Researcher: The target is a bacterial alpha/beta hydrolase: MRFRAAEWHIDPHKIGVLGFSAGGHLVAATSVHFDKRLYADVDAADKVSCRPDFAVALYPGHLSVKAGSLDLTPDIASHITPQTPPTFLLQNENDNVDTIWDSLTYYAALIKVHVPVEFHSYAEGGHAFGLRRTKYPATAWPQLVEIWLQTIGMTSN

The starting binder is a nanobody: QVQLQESGGGSVQAGGSLRLSCVASGSTDSILMMDWYRQAPGKQRELVAGIFFLTTKNYGDFVKGRFTISRDNAKNTVYLQMDSLKPEDTAVYYCAARVLGDGGELGRYWGHGTQVTVSS

Predicted starting complex, target first:
Amino acid sequence: MRFRAAEWHIDPHKIGVLGFSAGGHLVAATSVHFDKRLYADVDAADKVSCRPDFAVALYPGHLSVKAGSLDLTPDIASHITPQTPPTFLLQNENDNVDTIWDSLTYYAALIKVHVPVEFHSYAEGGHAFGLRRTKYPATAWPQLVEIWLQTIGMTSN
Amino acid sequence: QVQLQESGGGSVQAGGSLRLSCVASGSTDSILMMDWYRQAPGKQRELVAGIFFLTTKNYGDFVKGRFTISRDNAKNTVYLQMDSLKPEDTAVYYCAARVLGDGGELGRYWGHGTQVTVSS
Repeated sequence: MRFRAAEWHIDPHKIGVLGFSAGGHLVAATSVHFDKRLYADVDAADKVSCRPDFAVALYPGHLSVKAGSLDLTPDIASHITPQTPPTFLLQNENDNVDTIWDSLTYYAALIKVHVPVEFHSYAEGGHAFGLRRTKYPATAWPQLVEIWLQTIGMTSN
Repeated sequence: QVQLQESGGGSVQAGGSLRLSCVASGSTDSILMMDWYRQAPGKQRELVAGIFFLTTKNYGDFVKGRFTISRDNAKNTVYLQMDSLKPEDTAVYYCAARVLGDGGELGRYWGHGTQVTVSS
């Protein structure tokens, strides 16, 4: 099975994880399970169990126990701590593949433990837009992530 | 799928400059980030520079200040400007891309590499 999350190195000493849809769930799971290997081999993750320095989850699924619930799935809920990395979330309200309750629930939980978190939700734009640029504001997410990384000190320029 | 073709390698004297290019073809709208790596004989492949979209850039510690990564979206091309080259920079340079698939999966694609040789 192909990973839907990827590690990338903003500089040699800073590691982020990013994922879309089911890969967004993997980003959350990785963010709370530092001692597990959830990815294919890449640099730092291959050698040690290590915390990502930041996380980006786009239209993630399977974080809430069900639509309409603010209860996280037990695996995620039991492992959220203040050491969970700074997180960027984006999901549209009209997502009919993975419910908006997934991002809402995770966002609320991160706030409760004082993890820095930024959440963008828009009324329309659906699911799985990826890197396609449209007039829907959700498709500007790459620019929003770049600005966010600057605000949390992950990038200097 | 994405295909990457590097060019611009060659031989230069120490202190010289080279500009590498990597042209992407295929599903280029799905490229999330592009990177340059290098591998010298007997060494591990190491990150030289990366670019997230157009503006966010990173560099390996050993090349900061001497190399500049840039991207021309209209030509689906990423560049590595290498100045003040040293013999230690002798290596095969590879272009890499992280690509978003139809199902949301991320794949990594590599070019064939281009040789850079720096003489003292």

How does it sit?

Modeller: The structures and binding effects are computed, not measured, and may be mistaken. Numbering runs sequentially along each chain, without an antibody scheme.

In the binder's CDR1 loop, L32 rests on target L131 and M33 on target W8. In CDR2, F53 lies against target W141 and P142, T55 and T56 hydrogen-bond to target E146, and N58 bonds to the target backbone at H9 and I10. Framework D61 meets target P12 and H13. In CDR3, L100 covers target F20, G130 and L131, the G103 backbone bonds to target R4, and L106 pairs backbones with target F3 while touching A6.

Researcher: What does L32M/K57Y/Y59V do to the binder?

Modeller: It is computed to be unfavorable. Originally, L32 leans on target L131, while K57 and Y59 in CDR2 graze target I10 and P12. The variant has no reliable placement, so contacts cannot explain the loss.

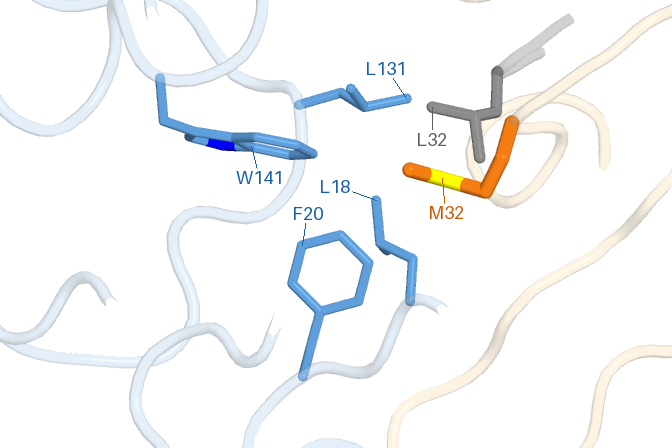
L32M is shown near target L18, F20, L131 and W141, with the old side chain gray, the new one orange and target residues blue. Dashes in these pictures mark polar contacts in a single prediction; some don't hold up in repeat predictions, and the text doesn't count them.

Researcher: And S30G/F53Q?

Modeller: It is predicted to bind more weakly than the start, still the running best. S30 only brushes target L131, but F53 covers target W141 and P142. Polar glutamine may suit that nonpolar patch less well, though no dependable pose confirms this.

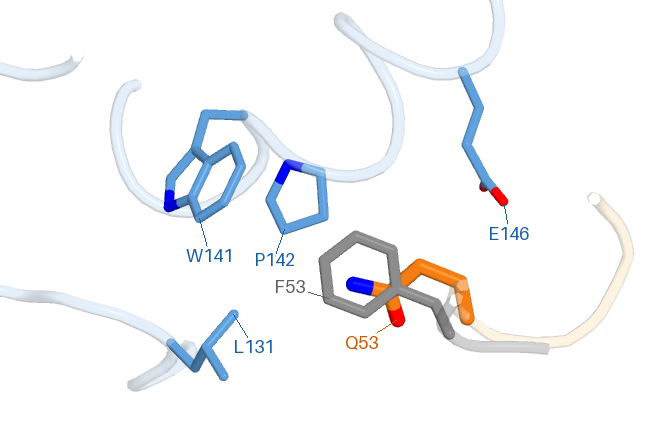
F53Q is overlaid on the earlier pose near target W141 and P142.

Researcher: How about I31Q/F52E/L106V?

Modeller: This round is computed to be unfavorable, and its pose is uncertain. I31 and F52 make glancing contact with target L131 and E146, respectively. Glutamate at 52 could repel that acid, and the shorter valine might lose L106's reach to target A6.

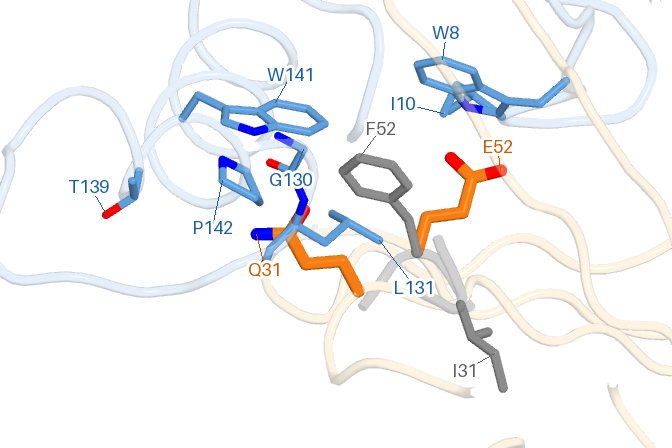
F52E and I31Q are overlaid on the earlier pose near target W8, I10, L131 and W141.

Researcher: What happens with G104A/E105P in CDR3?

Modeller: The pair is predicted to bind more weakly. G104 skims target R4 and F20, and E105 skims target F3 and R4. Both replacements restrict the backbone and may distort the loop, but the new arrangement is unresolved.

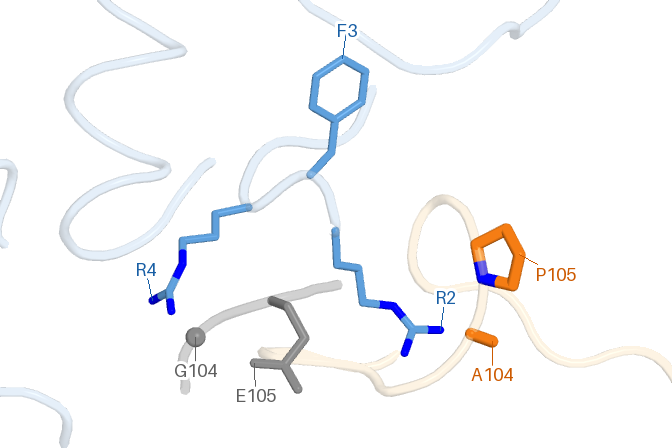
E105P and G104A are overlaid on the earlier pose beside target R2, F3 and R4.

Researcher: And T56E/G104L/R108V?

Modeller: It is computed to be unfavorable, so the start stays. Glutamate replaces a threonine that hydrogen-bonds to target E146, possibly bringing like charges together. Leucine adds bulk near target R4 and F20, while R108 has no stable contact to lose. Without a trustworthy pose, the cause remains open.

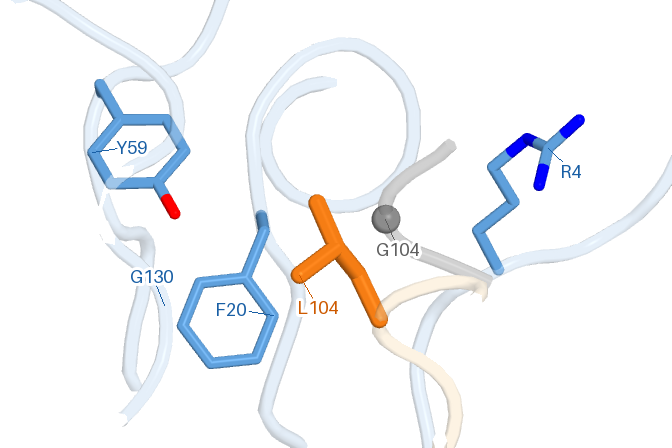
G104L is shown with target R4, F20, Y59 and G130.

Researcher: What about T56V/L106I?

Modeller: It is predicted to bind much more tightly and becomes the running best. V56 gives up threonine's hydrogen bonds and instead nestles against target I10 and E146. I106 keeps the backbone pairing with target F3 and spreads from A6 to A5 and F20. Binder L32 also gains target F20 and W141, and R108 pairs backbones with target M1. Better nonpolar fit is a plausible reason, but neither mutation can be credited alone.

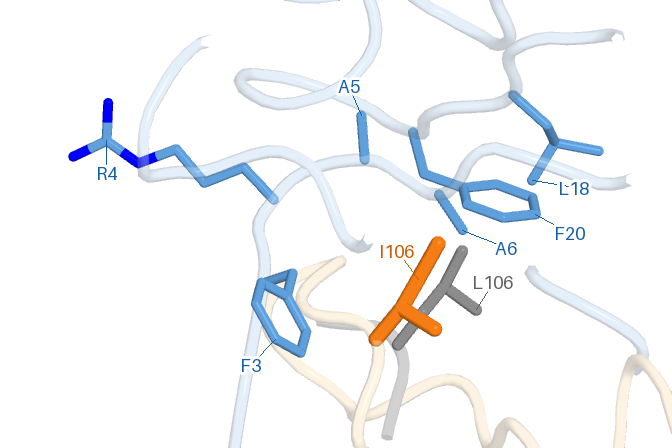
L106I is shown among target F3, A5, A6 and F20.

Researcher: From there, what does F53V/R98F/G107P do?

Modeller: It is computed to be strongly unfavorable, with no credible pose. It removes the F53 ring from target P142 and the CDR3 arginine that bonds to target E7's backbone. Proline also stiffens position 107, which lightly touches target M1 and R2, and might disturb the backbone pairing on either side.

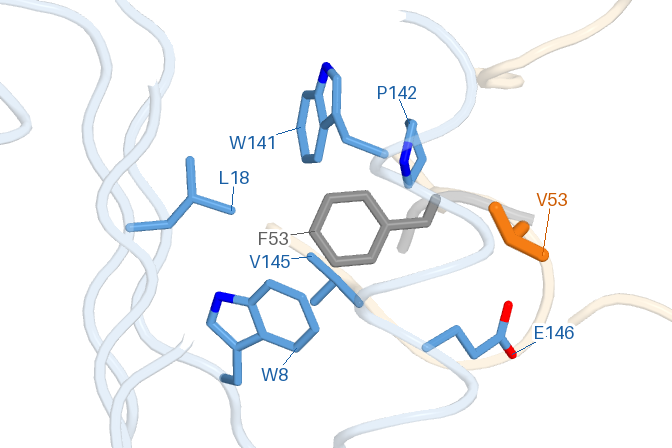
F53V is shown near target W8, W141 and P142.

Researcher: And I106Y by itself?

Modeller: That mutation is predicted to bind far more weakly. Isoleucine fits against target A5, A6 and F20 while its backbone bonds to F3. The variant cannot be placed reliably, but tyrosine is probably too large for that space.

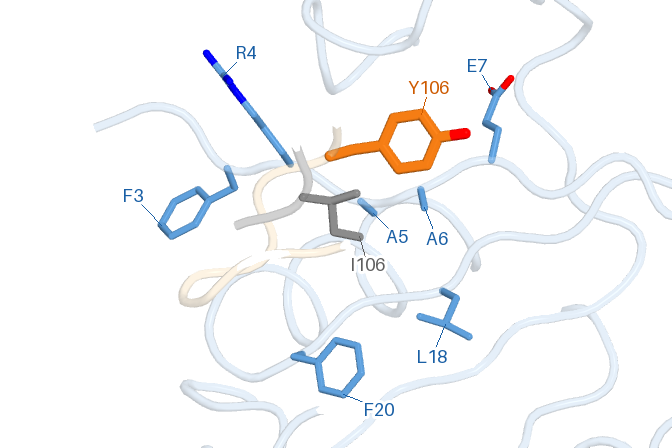
I106Y is shown among target F3, A5, A6 and F20.

Researcher: What does N58S do in CDR2?

Modeller: It is computed to be favorable and joins the running best. Asparagine here bonds to target H9's backbone and lies against H9 and I10. Serine bonds to both backbones and still touches I10, suggesting that a short hydroxyl side chain suits this strand. Elsewhere, binder R108 gains contact with target D43, and F53 leaves target P142.

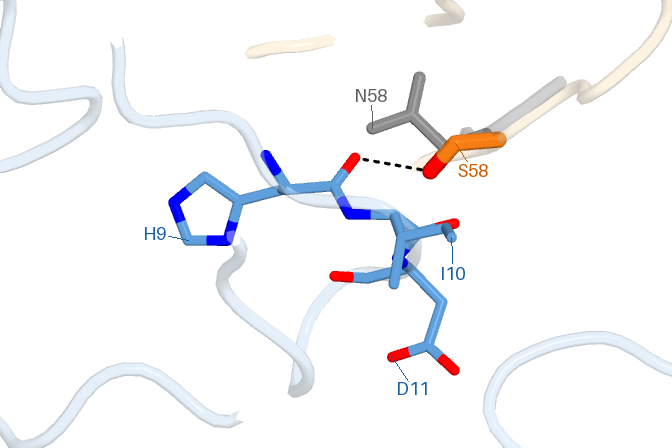
N58S is shown beside target H9, I10 and D11.

Researcher: How does V56I/G103D/G104D fare?

Modeller: It is predicted to bind more tightly, and all three mutations carry forward. I56 retains target I10 and E146 and extends to T155. G103 has no lasting partner, whereas D103 forms a salt bridge with target R2. Position 104 goes from grazing target R4 and F20 to resting on F20 and S21. Binder L32 adds target L18, although D61 loses its bond to target H13 and R108 its packing against target D43. Longer reach and charge pairing may both contribute.

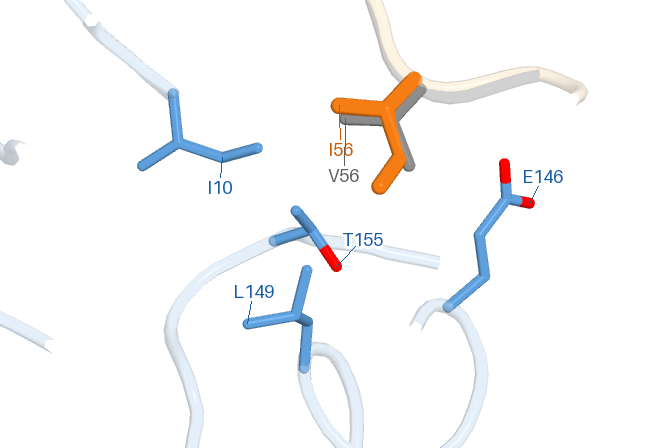
V56I is shown with target I10, E146, L149 and T155.

Researcher: What about D104Y/E105Q/R108H?

Modeller: This round is computed to be strongly unfavorable. Y104 adds target A128 to aspartate's contacts, but Q105 only touches target R2, where glutamate makes a salt bridge. H108 keeps the backbone bond to target M1 and meets F3, yet the running best's salt bridges from R108 and R98 to target D43 both disappear. The lost charge pairs probably outweigh the added packing.

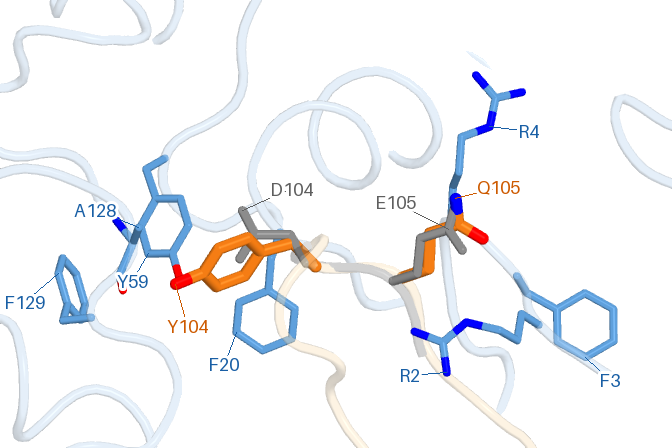
D104Y and E105Q are shown near target R2, F3, F20 and A128.

Researcher: And F53V/T55K/S58I?

Modeller: It is predicted to bind much more weakly. In the running best, F53 sits among target W8, L18, W141, V145 and E146, whereas valine reaches only L131. K55 loses threonine's side-chain bond to target E146, and binder L54 loses its backbone bond there. I58 touches target H9, I10 and D11 but lacks serine's hydrogen bond. Any of these losses could matter.

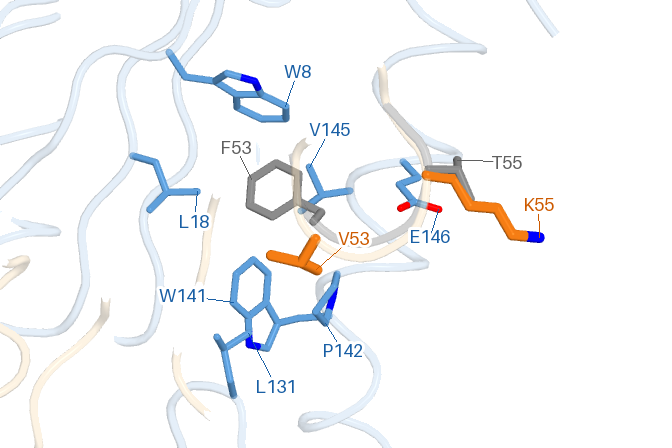
F53V and T55K are shown with target W8, L131, W141 and E146.

Researcher: What does T55R/D104Y give?

Modeller: The pair is computed to be strongly unfavorable. R55 trades a hydrogen bond for a salt bridge with target E146, and Y104 adds target R4 and A22 to F20 and S21. Those gains do not explain the result. Binder L32 loses target L18 and W141, and L54 loses target P142, so the larger side chains may displace the neighboring loops.

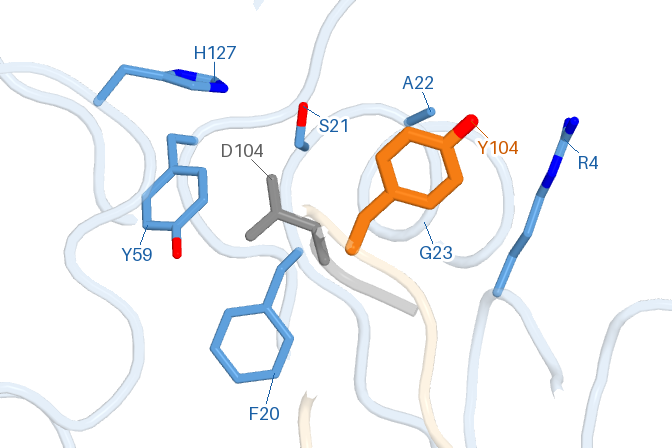
D104Y is shown near target R4, F20, S21 and A22.

Researcher: How about I56F/R98H/R108I?

Modeller: That variant is predicted to bind far more weakly. F56 adds target L149 to isoleucine's contacts, but H98 merely brushes target A6 and E7, losing arginine's hydrogen bond. I108 keeps its backbone bond and touches target F3. Both salt bridges to target D43 vanish, a likely cost, while binder F52 loses target H9 and F53 loses target V145.

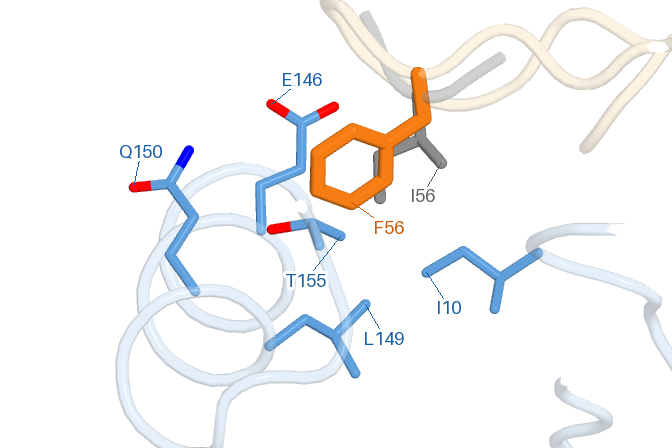
I56F is shown with target I10, E146, L149 and T155.

Researcher: And F52L/I56Y/R108K?

Modeller: It is computed to be unfavorable by a large margin. L52 keeps target W8 but drops H9, and Y56 drops target I10. K108 retains the backbone bond to target M1 but, despite its charge, makes no bridge to D43. Binder L32 loses target L18 and W141, while F53 loses target W8 and gains P142. The damage seems spread across all three loops.

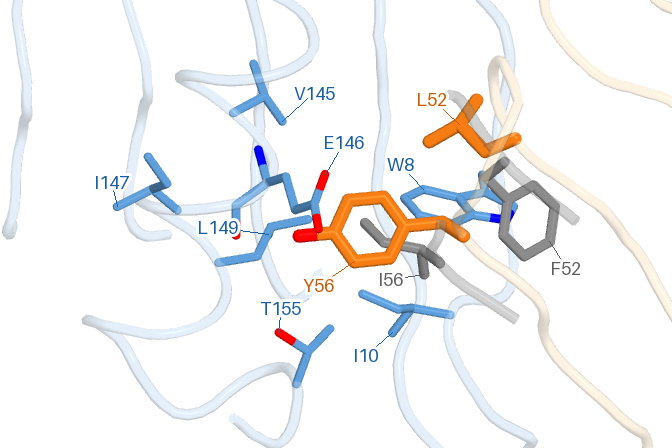
I56Y and F52L are shown near target W8, I10, E146 and T155.

Researcher: What happens with L32I/L54H/I56V?

Modeller: It is predicted to bind more weakly. L32 spans target L18, F20, L131 and W141, but isoleucine keeps only F20. H54 loses leucine's hold on target P142, Q143 and E146, and V56 no longer reaches target T155. Binder F53 also shifts from target W8 and L18 toward L131 and P142. Reduced nonpolar packing is a reasonable explanation.

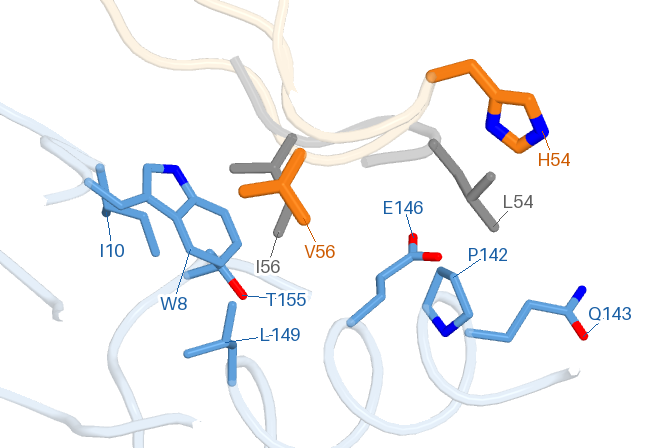
I56V and L54H are shown with target I10, P142, Q143, E146 and T155.

Researcher: Which design is best overall?

Modeller: The one carrying T56I/N58S/G103D/G104D/L106I: QVQLQESGGGSVQAGGSLRLSCVASGSTDSILMMDWYRQAPGKQRELVAGIFFLTIKSYGDFVKGRFTISRDNAKNTVYLQMDSLKPEDTAVYYCAARVLGDDDEIGRYWGHGTQVTVSS

It is predicted to bind much more tightly than the start, and its interface is modelled with confidence.

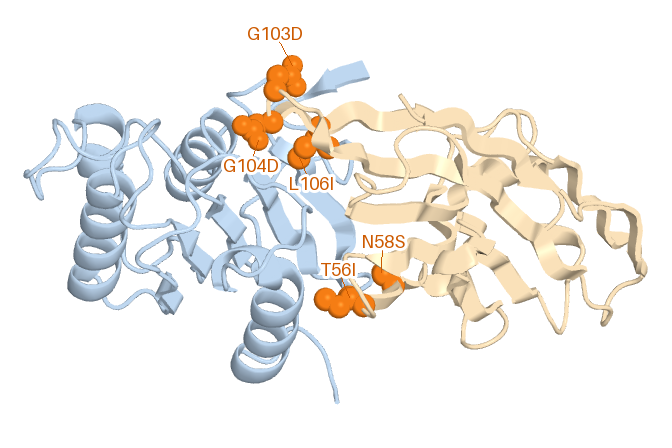
The final complex shows the target in pale blue and the binder in pale orange, with side chains that differ from the start as orange spheres.

Researcher: What does this target want from a binder?

Modeller: The predictions favor nonpolar side chains of the proper shape: binder L32 and F53 against target L18 and W141, M33 and F52 on target W8, L54 on target P142, and L100 on target F20. Branched aliphatic residues suit position 56, beside target I10, and 106, beside target A5 and A6.

Around these, they favor small hydroxyl residues, with T55 bonding to target E146 and S58 to the target backbone at H9. CDR3 pairs backbones with target M1 and F3, offers acids at 103 and 105 to target R2, and offers arginines at 98 and 108 to target D43.

They argue against tyrosine at binder 106 and, less directly, against shrinking F53, aromatics at 56 or 104, long basic residues at 55, and replacing those arginines. Only N58S and I106Y appear alone, so the other preferences are inferred from combined mutations and modelled contacts.